The target was HicA, the toxin of a bacterial toxin-antitoxin system.

Target sequence: MSARKHRHTLETIFAHPVSTNLDWKAVEHLVEYLGFEIEITKNNHAKIKAEDGSEVVVILPHHGSAIQSKDEVMKLRHFLEAQGIAPDSFEK

Starting minibinder sequence: NSFMDLLRDVFKLLRKAGVPSSASAASIIRQIADIQRNNPNMSLDAILSIAKELIAKDKKARAQ

Modelled complex:
Amino acid sequence: MSARKHRHTLETIFAHPVSTNLDWKAVEHLVEYLGFEIEITKNNHAKIKAEDGSEVVVILPHHGSAIQSKDEVMKLRHFLEAQGIAPDSFEK
Amino acid sequence: NSFMDLLRDVFKLLRKAGVPSSASAASIIRQIADIQRNNPNMSLDAILSIAKELIAKDKKARAQ
Repeated sequence: MSARKHRHTLETIFAHPVSTNLDWKAVEHLVEYLGFEIEITKNNHAKIKAEDGSEVVVILPHHGSAIQSKDEVMKLRHFLEAQGIAPDSFEK
Repeated sequence: NSFMDLLRDVFKLLRKAGVPSSASAASIIRQIADIQRNNPNMSLDAILSIAKELIAKDKKARAQ
């Protein structure tokens, strides 16, 4: 998976207005590329963990592959911001 | 694509060094991103050397 696709996924997570069509597989690939741990639980939740103990739980879509909840997208955004990733970090 | 590669490599360095605080890790990530943005011709190796120095400084500060 190219770095261009990972950058696009970041841009989608930080988009204004908040995206309601965020592809979970793209998010999964992004966080794995960055080295965060992912655990998918029994209730179709994804737990994403950073080395520093920070974590977020994202509710995965029941239908299709896209996260359609603004609340879930914002949870991902806040987790990444806590890791130091912000629009200014990847904007050139 | 060099920014995403840099980001992956800095996170890898942070994990290897055992940086325990999210605030410290985020500060280092932001500093490295700022350096790359302000110095687009700087080599990845040079930026990673700076990242290693910032990590060492954080580790020393914690040992006080």

All structures were predicted, and each outcome came from comparing the computed scores of modelled interfaces, not from measurement.

## Mutant 1: A25R

A25R, in the binder's second helix, outperformed the starting design in silico. Alanine had only grazed target Q83, whereas arginine hydrogen-bonded to it and lay against target D52, forming a salt bridge. A long, positive side chain probably suited this acidic, polar patch. The mutant became the reference, the design on which further replacements were made and judged.

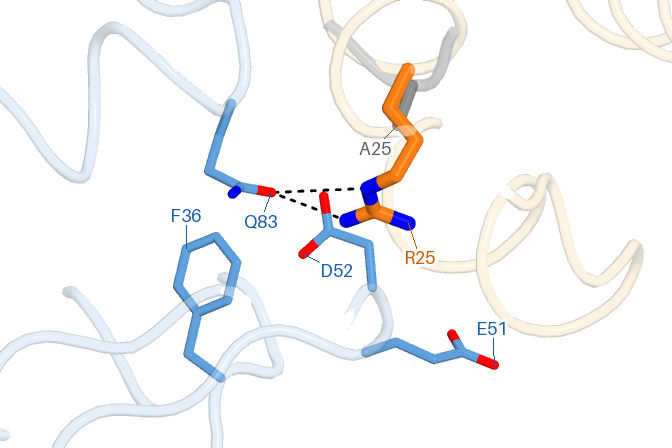
A25R, with the old side chain in gray, the new one in orange, and target F36, E51, D52 and Q83 in blue. In every panel, a dashed line is a polar contact in that particular model; only those that persist from model to model count as bonds in the text.

## Mutant 2: R37Y

R37Y, further along helix 2, was computed to be unfavorable and was dropped. Arginine had hydrogen-bonded to the backbone of target D88, but tyrosine found no lasting partner, and binder R30 also lost contact with target G84. The stiffer ring presumably could not reproduce arginine's flexible reach.

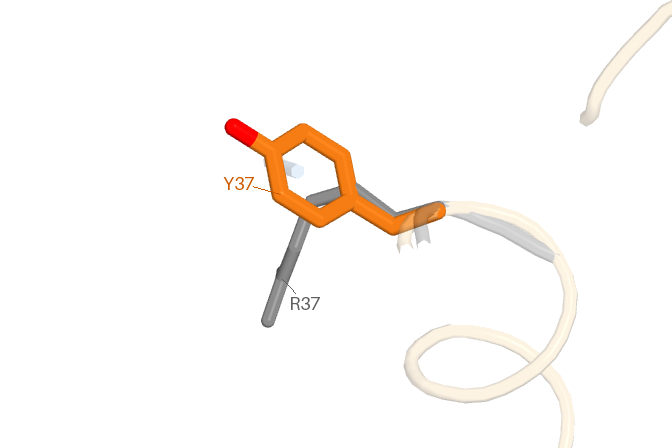
R37Y, with the old binder laid onto the new pose and no target residue close enough to draw.

## Mutant 3: I32A

The modelled interface improved with I32A in helix 2, and the replacement joined A25R in the reference. Neither side chain touched the target consistently, so direct contacts did not explain the gain. Elsewhere, binder S22 met target A82, and binder R25 gained hydrogen bonds to the backbones of target A82 and Q83. Binder F11, R15 and R25 lost packing against target L34, G35 and D52, respectively. The smaller residue may have let the helices settle differently.

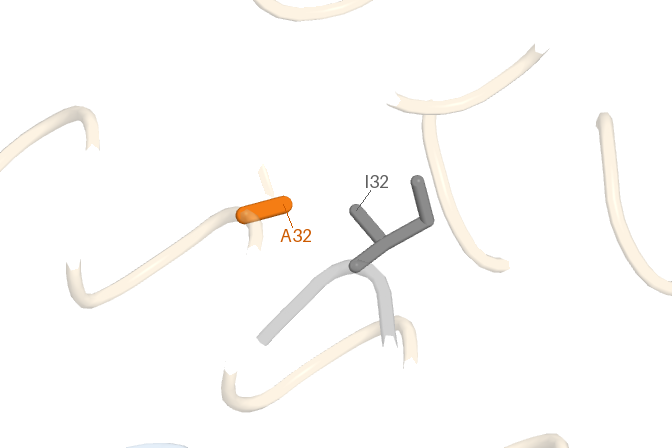
I32A, with no target residue near enough to be shown.

## Mutant 4: L7G

L7G, in the binder's first helix, was far inferior by the score and was discarded. Leucine had rested against the hydrophobic target residues L34 and I85, while glycine only brushed target F90. Binder F3 left target S89 and F90 for K92, and binder M4 exchanged target L10 for Y33. Removing the side chain probably left a nonpolar gap, and glycine may also have loosened the helix.

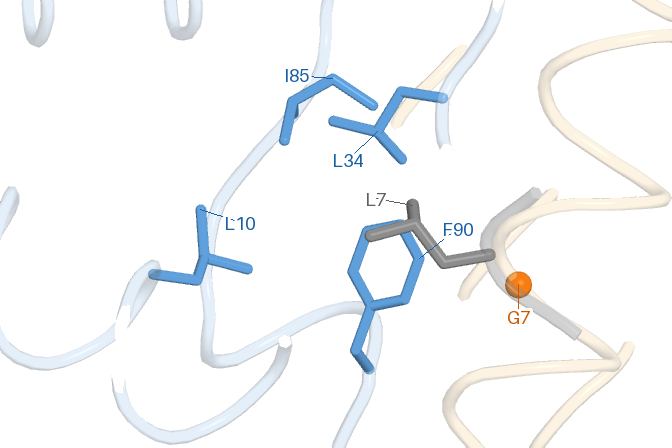
L7G beside target L10, L34, I85 and F90.

## Mutant 5: L7Y

L7Y, at the same helix 1 position, underperformed the reference by a wide margin, so leucine stayed. The mutant could not be placed reliably on the target, leaving no new contacts to interpret. A bulky ring with a polar hydroxyl may have fitted poorly where leucine had met target L34 and I85.

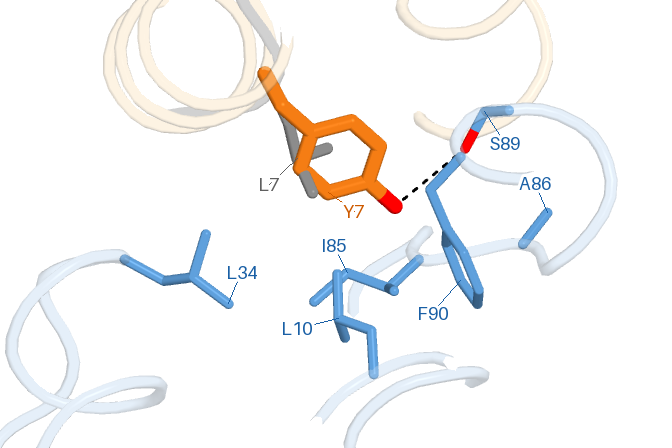
L7Y with target L10, L34, I85, A86, S89 and F90.

## Mutant 6: P20R

P20R, in the loop between binder helices 1 and 2, was computed to be favorable and entered the reference. Proline had made no persistent contact, and arginine only skimmed target D52. Binder R25 gained a hydrogen bond to target Q83 but lost its packing there and its bond to the target A82 backbone, while binder R15 lost a salt bridge to target E51. These mixed changes gave no clear explanation, though extra positive charge near an acidic loop may have helped.

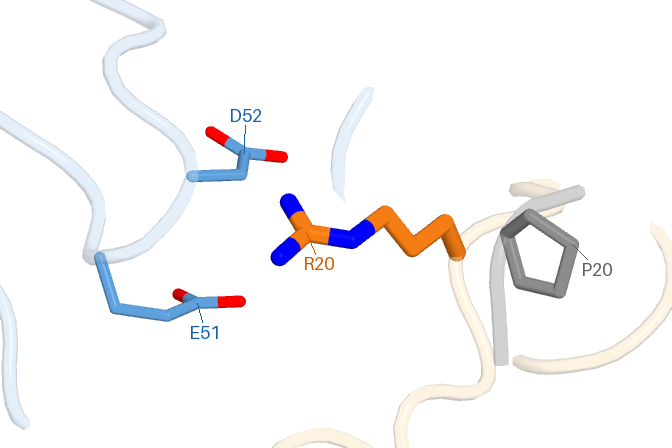
P20R near target E51 and D52.

## Mutant 7: R8P

With R8P in helix 1, the modelled interface deteriorated sharply, and the reference was retained. Arginine had lain against target Y33 and hydrogen-bonded to its backbone; proline kept only the packing. Binder D5 also lost its bond to that tyrosine, and binder F3 lost target S89 and F90, although binder M4 and F11 gained contacts. The missing arginine bond probably mattered, compounded by proline's tendency to distort helices.

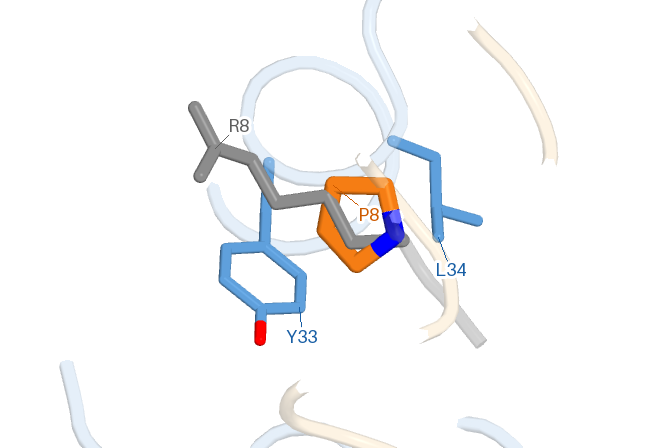
R8P next to target Y33 and L34.

## Mutant 8: R30K

R30K, in helix 2, scored about level with the reference and was not adopted. Arginine had leaned on target S89, and lysine leaned on the neighboring D88 instead. The two long, positive side chains appeared interchangeable here.

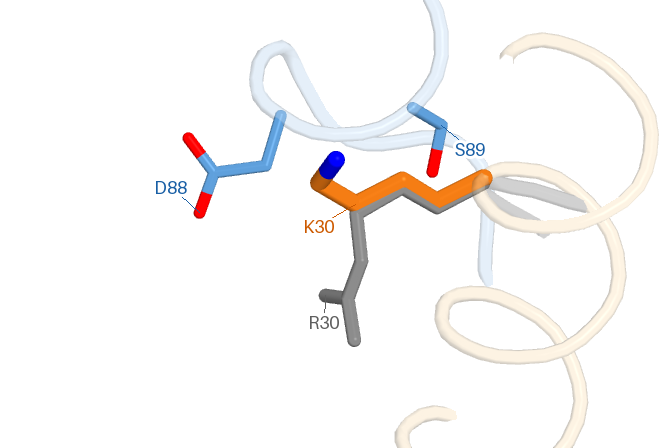
R30K with target D88 and S89.

## Mutant 9: R30P

R30P, at the same site, was computed to be strongly unfavorable and was set aside. Proline contacted target G84 in place of S89. Despite some gains elsewhere, binder S22 and A26 parted from target A82 and G84, respectively, and binder R25 lost its bond to the target Q83 backbone. Since lysine had been tolerated, the likely cause was disruption of helix 2 by proline, which lacks the amide hydrogen used in helical bonding.

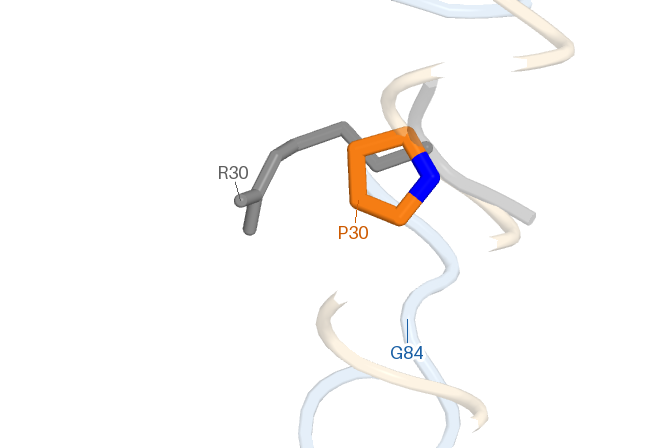
R30P and target G84, with the old binder superimposed on the new pose.

## Mutant 10: D5A

D5A, in helix 1, was expected neither to help nor to hurt, and the reference kept aspartate. That residue had hydrogen-bonded to target Y33. Alanine bonded to the same tyrosine through its backbone, and binder M4 added packing there, which may have made the carboxylate dispensable.

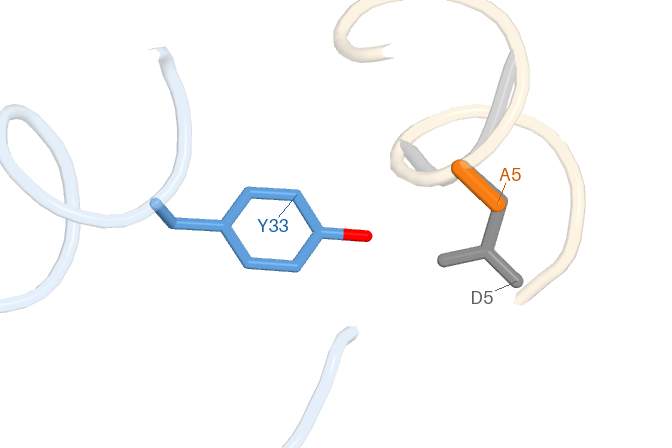
D5A beside target Y33.

## Mutant 11: R8V

The helix 1 replacement R8V greatly underperformed in silico and was rejected. Valine still touched target Y33 but made no hydrogen bond to its backbone. Binder L7 lost target L34, although binder R15 regained a salt bridge with target E51. As with proline, contact with the tyrosine seemed insufficient without arginine's reach and hydrogen bond.

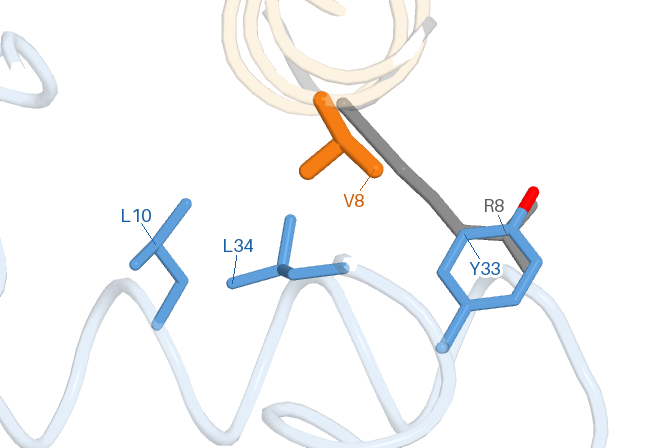
R8V with target L10, Y33 and L34, the old binder overlaid on the new pose.

## Mutant 12: R25E

R25E, in helix 2, was expected to hurt severely and was not kept. In the reference, arginine formed a salt bridge with target E51 and hydrogen-bonded to both the side chain and backbone of target Q83. The mutant had no dependable predicted placement. Reversing the charge plausibly turned attraction to target E51 and D52 into repulsion.

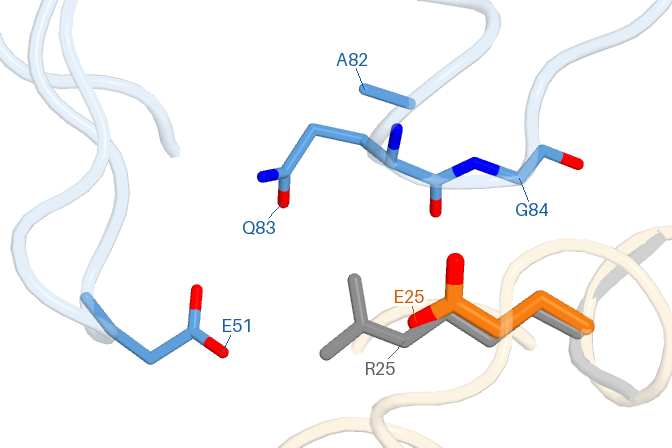
R25E laid onto the earlier design's pose, with target E51, A82, Q83 and G84.

## Mutant 13: F11W

F11W, in helix 1, was much inferior by the score, leaving the reference unchanged. Phenylalanine had nestled among target F36, Q83 and I85. Tryptophan kept F36 and Q83, lost I85, and hydrogen-bonded to the backbone of target L34, while binder R15 lost its own bond to that backbone. The larger ring probably fitted this site poorly, and new salt bridges from binder R15 and R25 did not compensate.

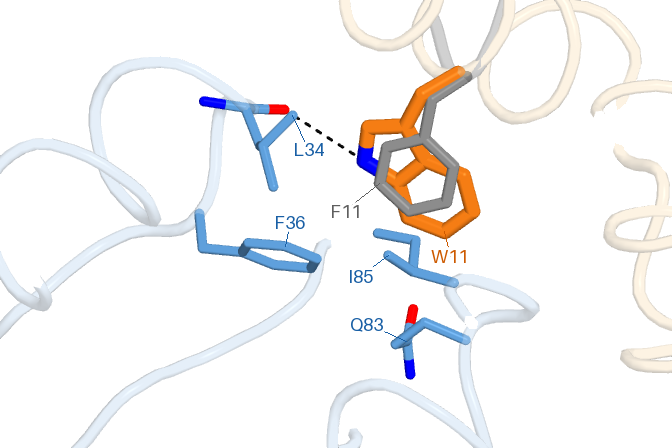
F11W among target L34, F36, Q83 and I85.

## Mutant 14: A26M

The modelled interface was about as good with A26M in helix 2 as without it, so alanine remained. Methionine preserved the contact with target G84 and extended to target A86. There seemed to be room for a longer side chain, but little reward for filling it.

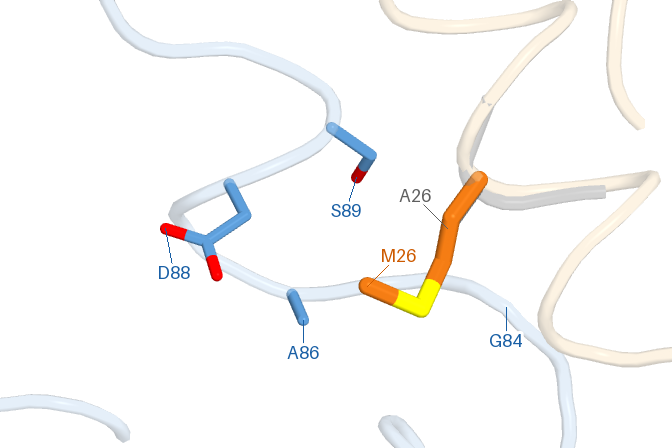
A26M with target G84, A86, D88 and S89.

## Mutant 15: R8M

R8M, in helix 1, was computed to be highly unfavorable and was not carried forward. Methionine lost the hydrogen bond to the target Y33 backbone and, in a shifted pose, lay against target H6, R7, L10, Y33 and L34. Binder M4 moved from target A3 and H6 to E11 and P87, and binder F3 traded target S89 for P87. All three replacements of binder R8 removed the same bond, suggesting that it helped anchor helix 1 in a way that broader packing could not.

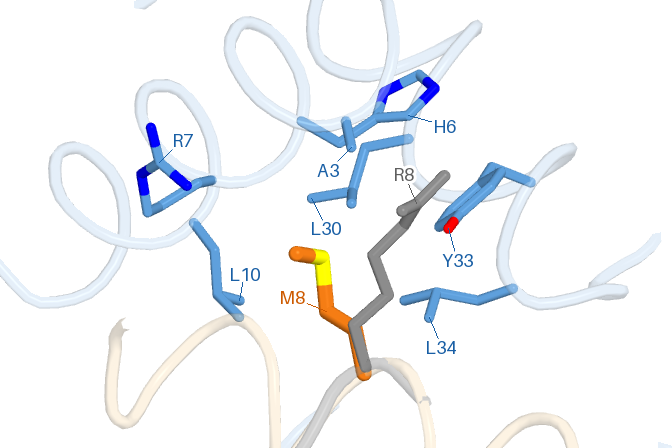
R8M with target A3, H6, R7, L10, L30, Y33 and L34, the old binder laid onto the new pose.

## Mutant 16: I29W

I29W, in helix 2, made the modelled interface deteriorate greatly, and isoleucine was retained. Tryptophan kept isoleucine's contact with target S89 and added a hydrogen bond to it. Although other contacts also appeared, binder F11 lost target F36, binder R15 lost its bond to the target G35 backbone, and binder R25 lost a bond to target Q83. Accommodating the large ring may have disturbed these more valuable interactions.

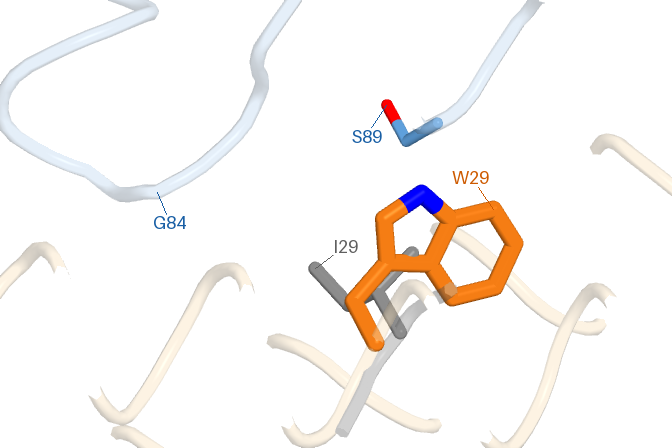
I29W near target G84 and S89.

## Mutant 17: A33Y

A33Y, in helix 2, performed on a par with the reference in silico and was not adopted. Alanine had scarcely reached target S89, whereas tyrosine hydrogen-bonded to target R7 and rested on target F90. Binder F3 meanwhile lost target S89, which may have offset the gains.

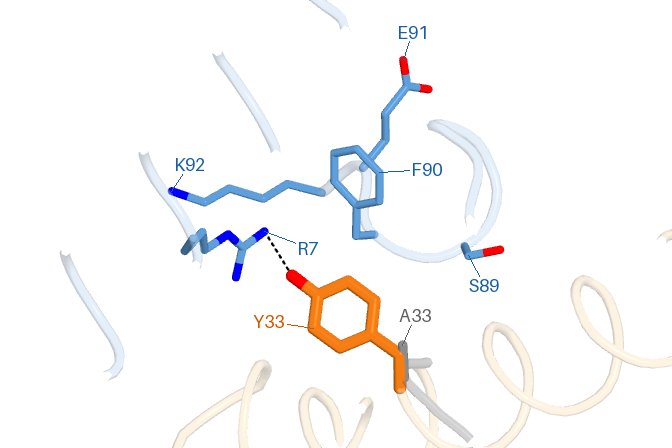
A33Y with target R7, S89, F90, E91 and K92.

## Final design and interface preferences

The best design was mutant 6, carrying A25R, I32A and P20R. It was far superior to the start by the score, and its interface was predicted with confidence.

Final sequence: NSFMDLLRDVFKLLRKAGVRSSASRASIIRQAADIQRNNPNMSLDAILSIAKELIAKDKKARAQ

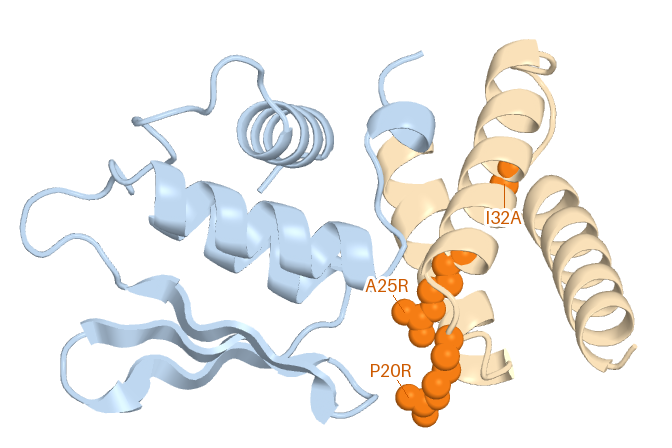
The whole final complex, with the target in pale blue, the binder in pale orange, and the side chains introduced by P20R, A25R and I32A as orange spheres.

The predictions favored closely fitted hydrophobic side chains on binder helix 1: leucine at position 7 against target L34, and phenylalanine at 11 against target F36, Q83 and I85. They also favored arginine at 8, bonded to the backbone of target Y33. Binder F3 and M4 extended this face toward target F90 and the target's N-terminal helix, and binder R15 bonded to the backbones of target L34 and G35, but these three were never replaced.

On helix 2, the predictions favored arginine at 25, facing target E51 and Q83, along with isoleucine over tryptophan at 29 and arginine over tyrosine at 37. Alanine at 32 and arginine at loop position 20 were also preferred, despite little or no direct contact. D5A, A26M, R30K and A33Y were tolerated without computed benefit.

The replacements to avoid, by these predictions, were glycine or tyrosine at binder position 7, proline, valine or methionine at 8, tryptophan at 11 or 29, a negative charge at 25, and proline at 30. Added contacts were not rewarded when they came at the expense of those made by binder R8, F11 and R15 together with a poorer fit or a shifted pose.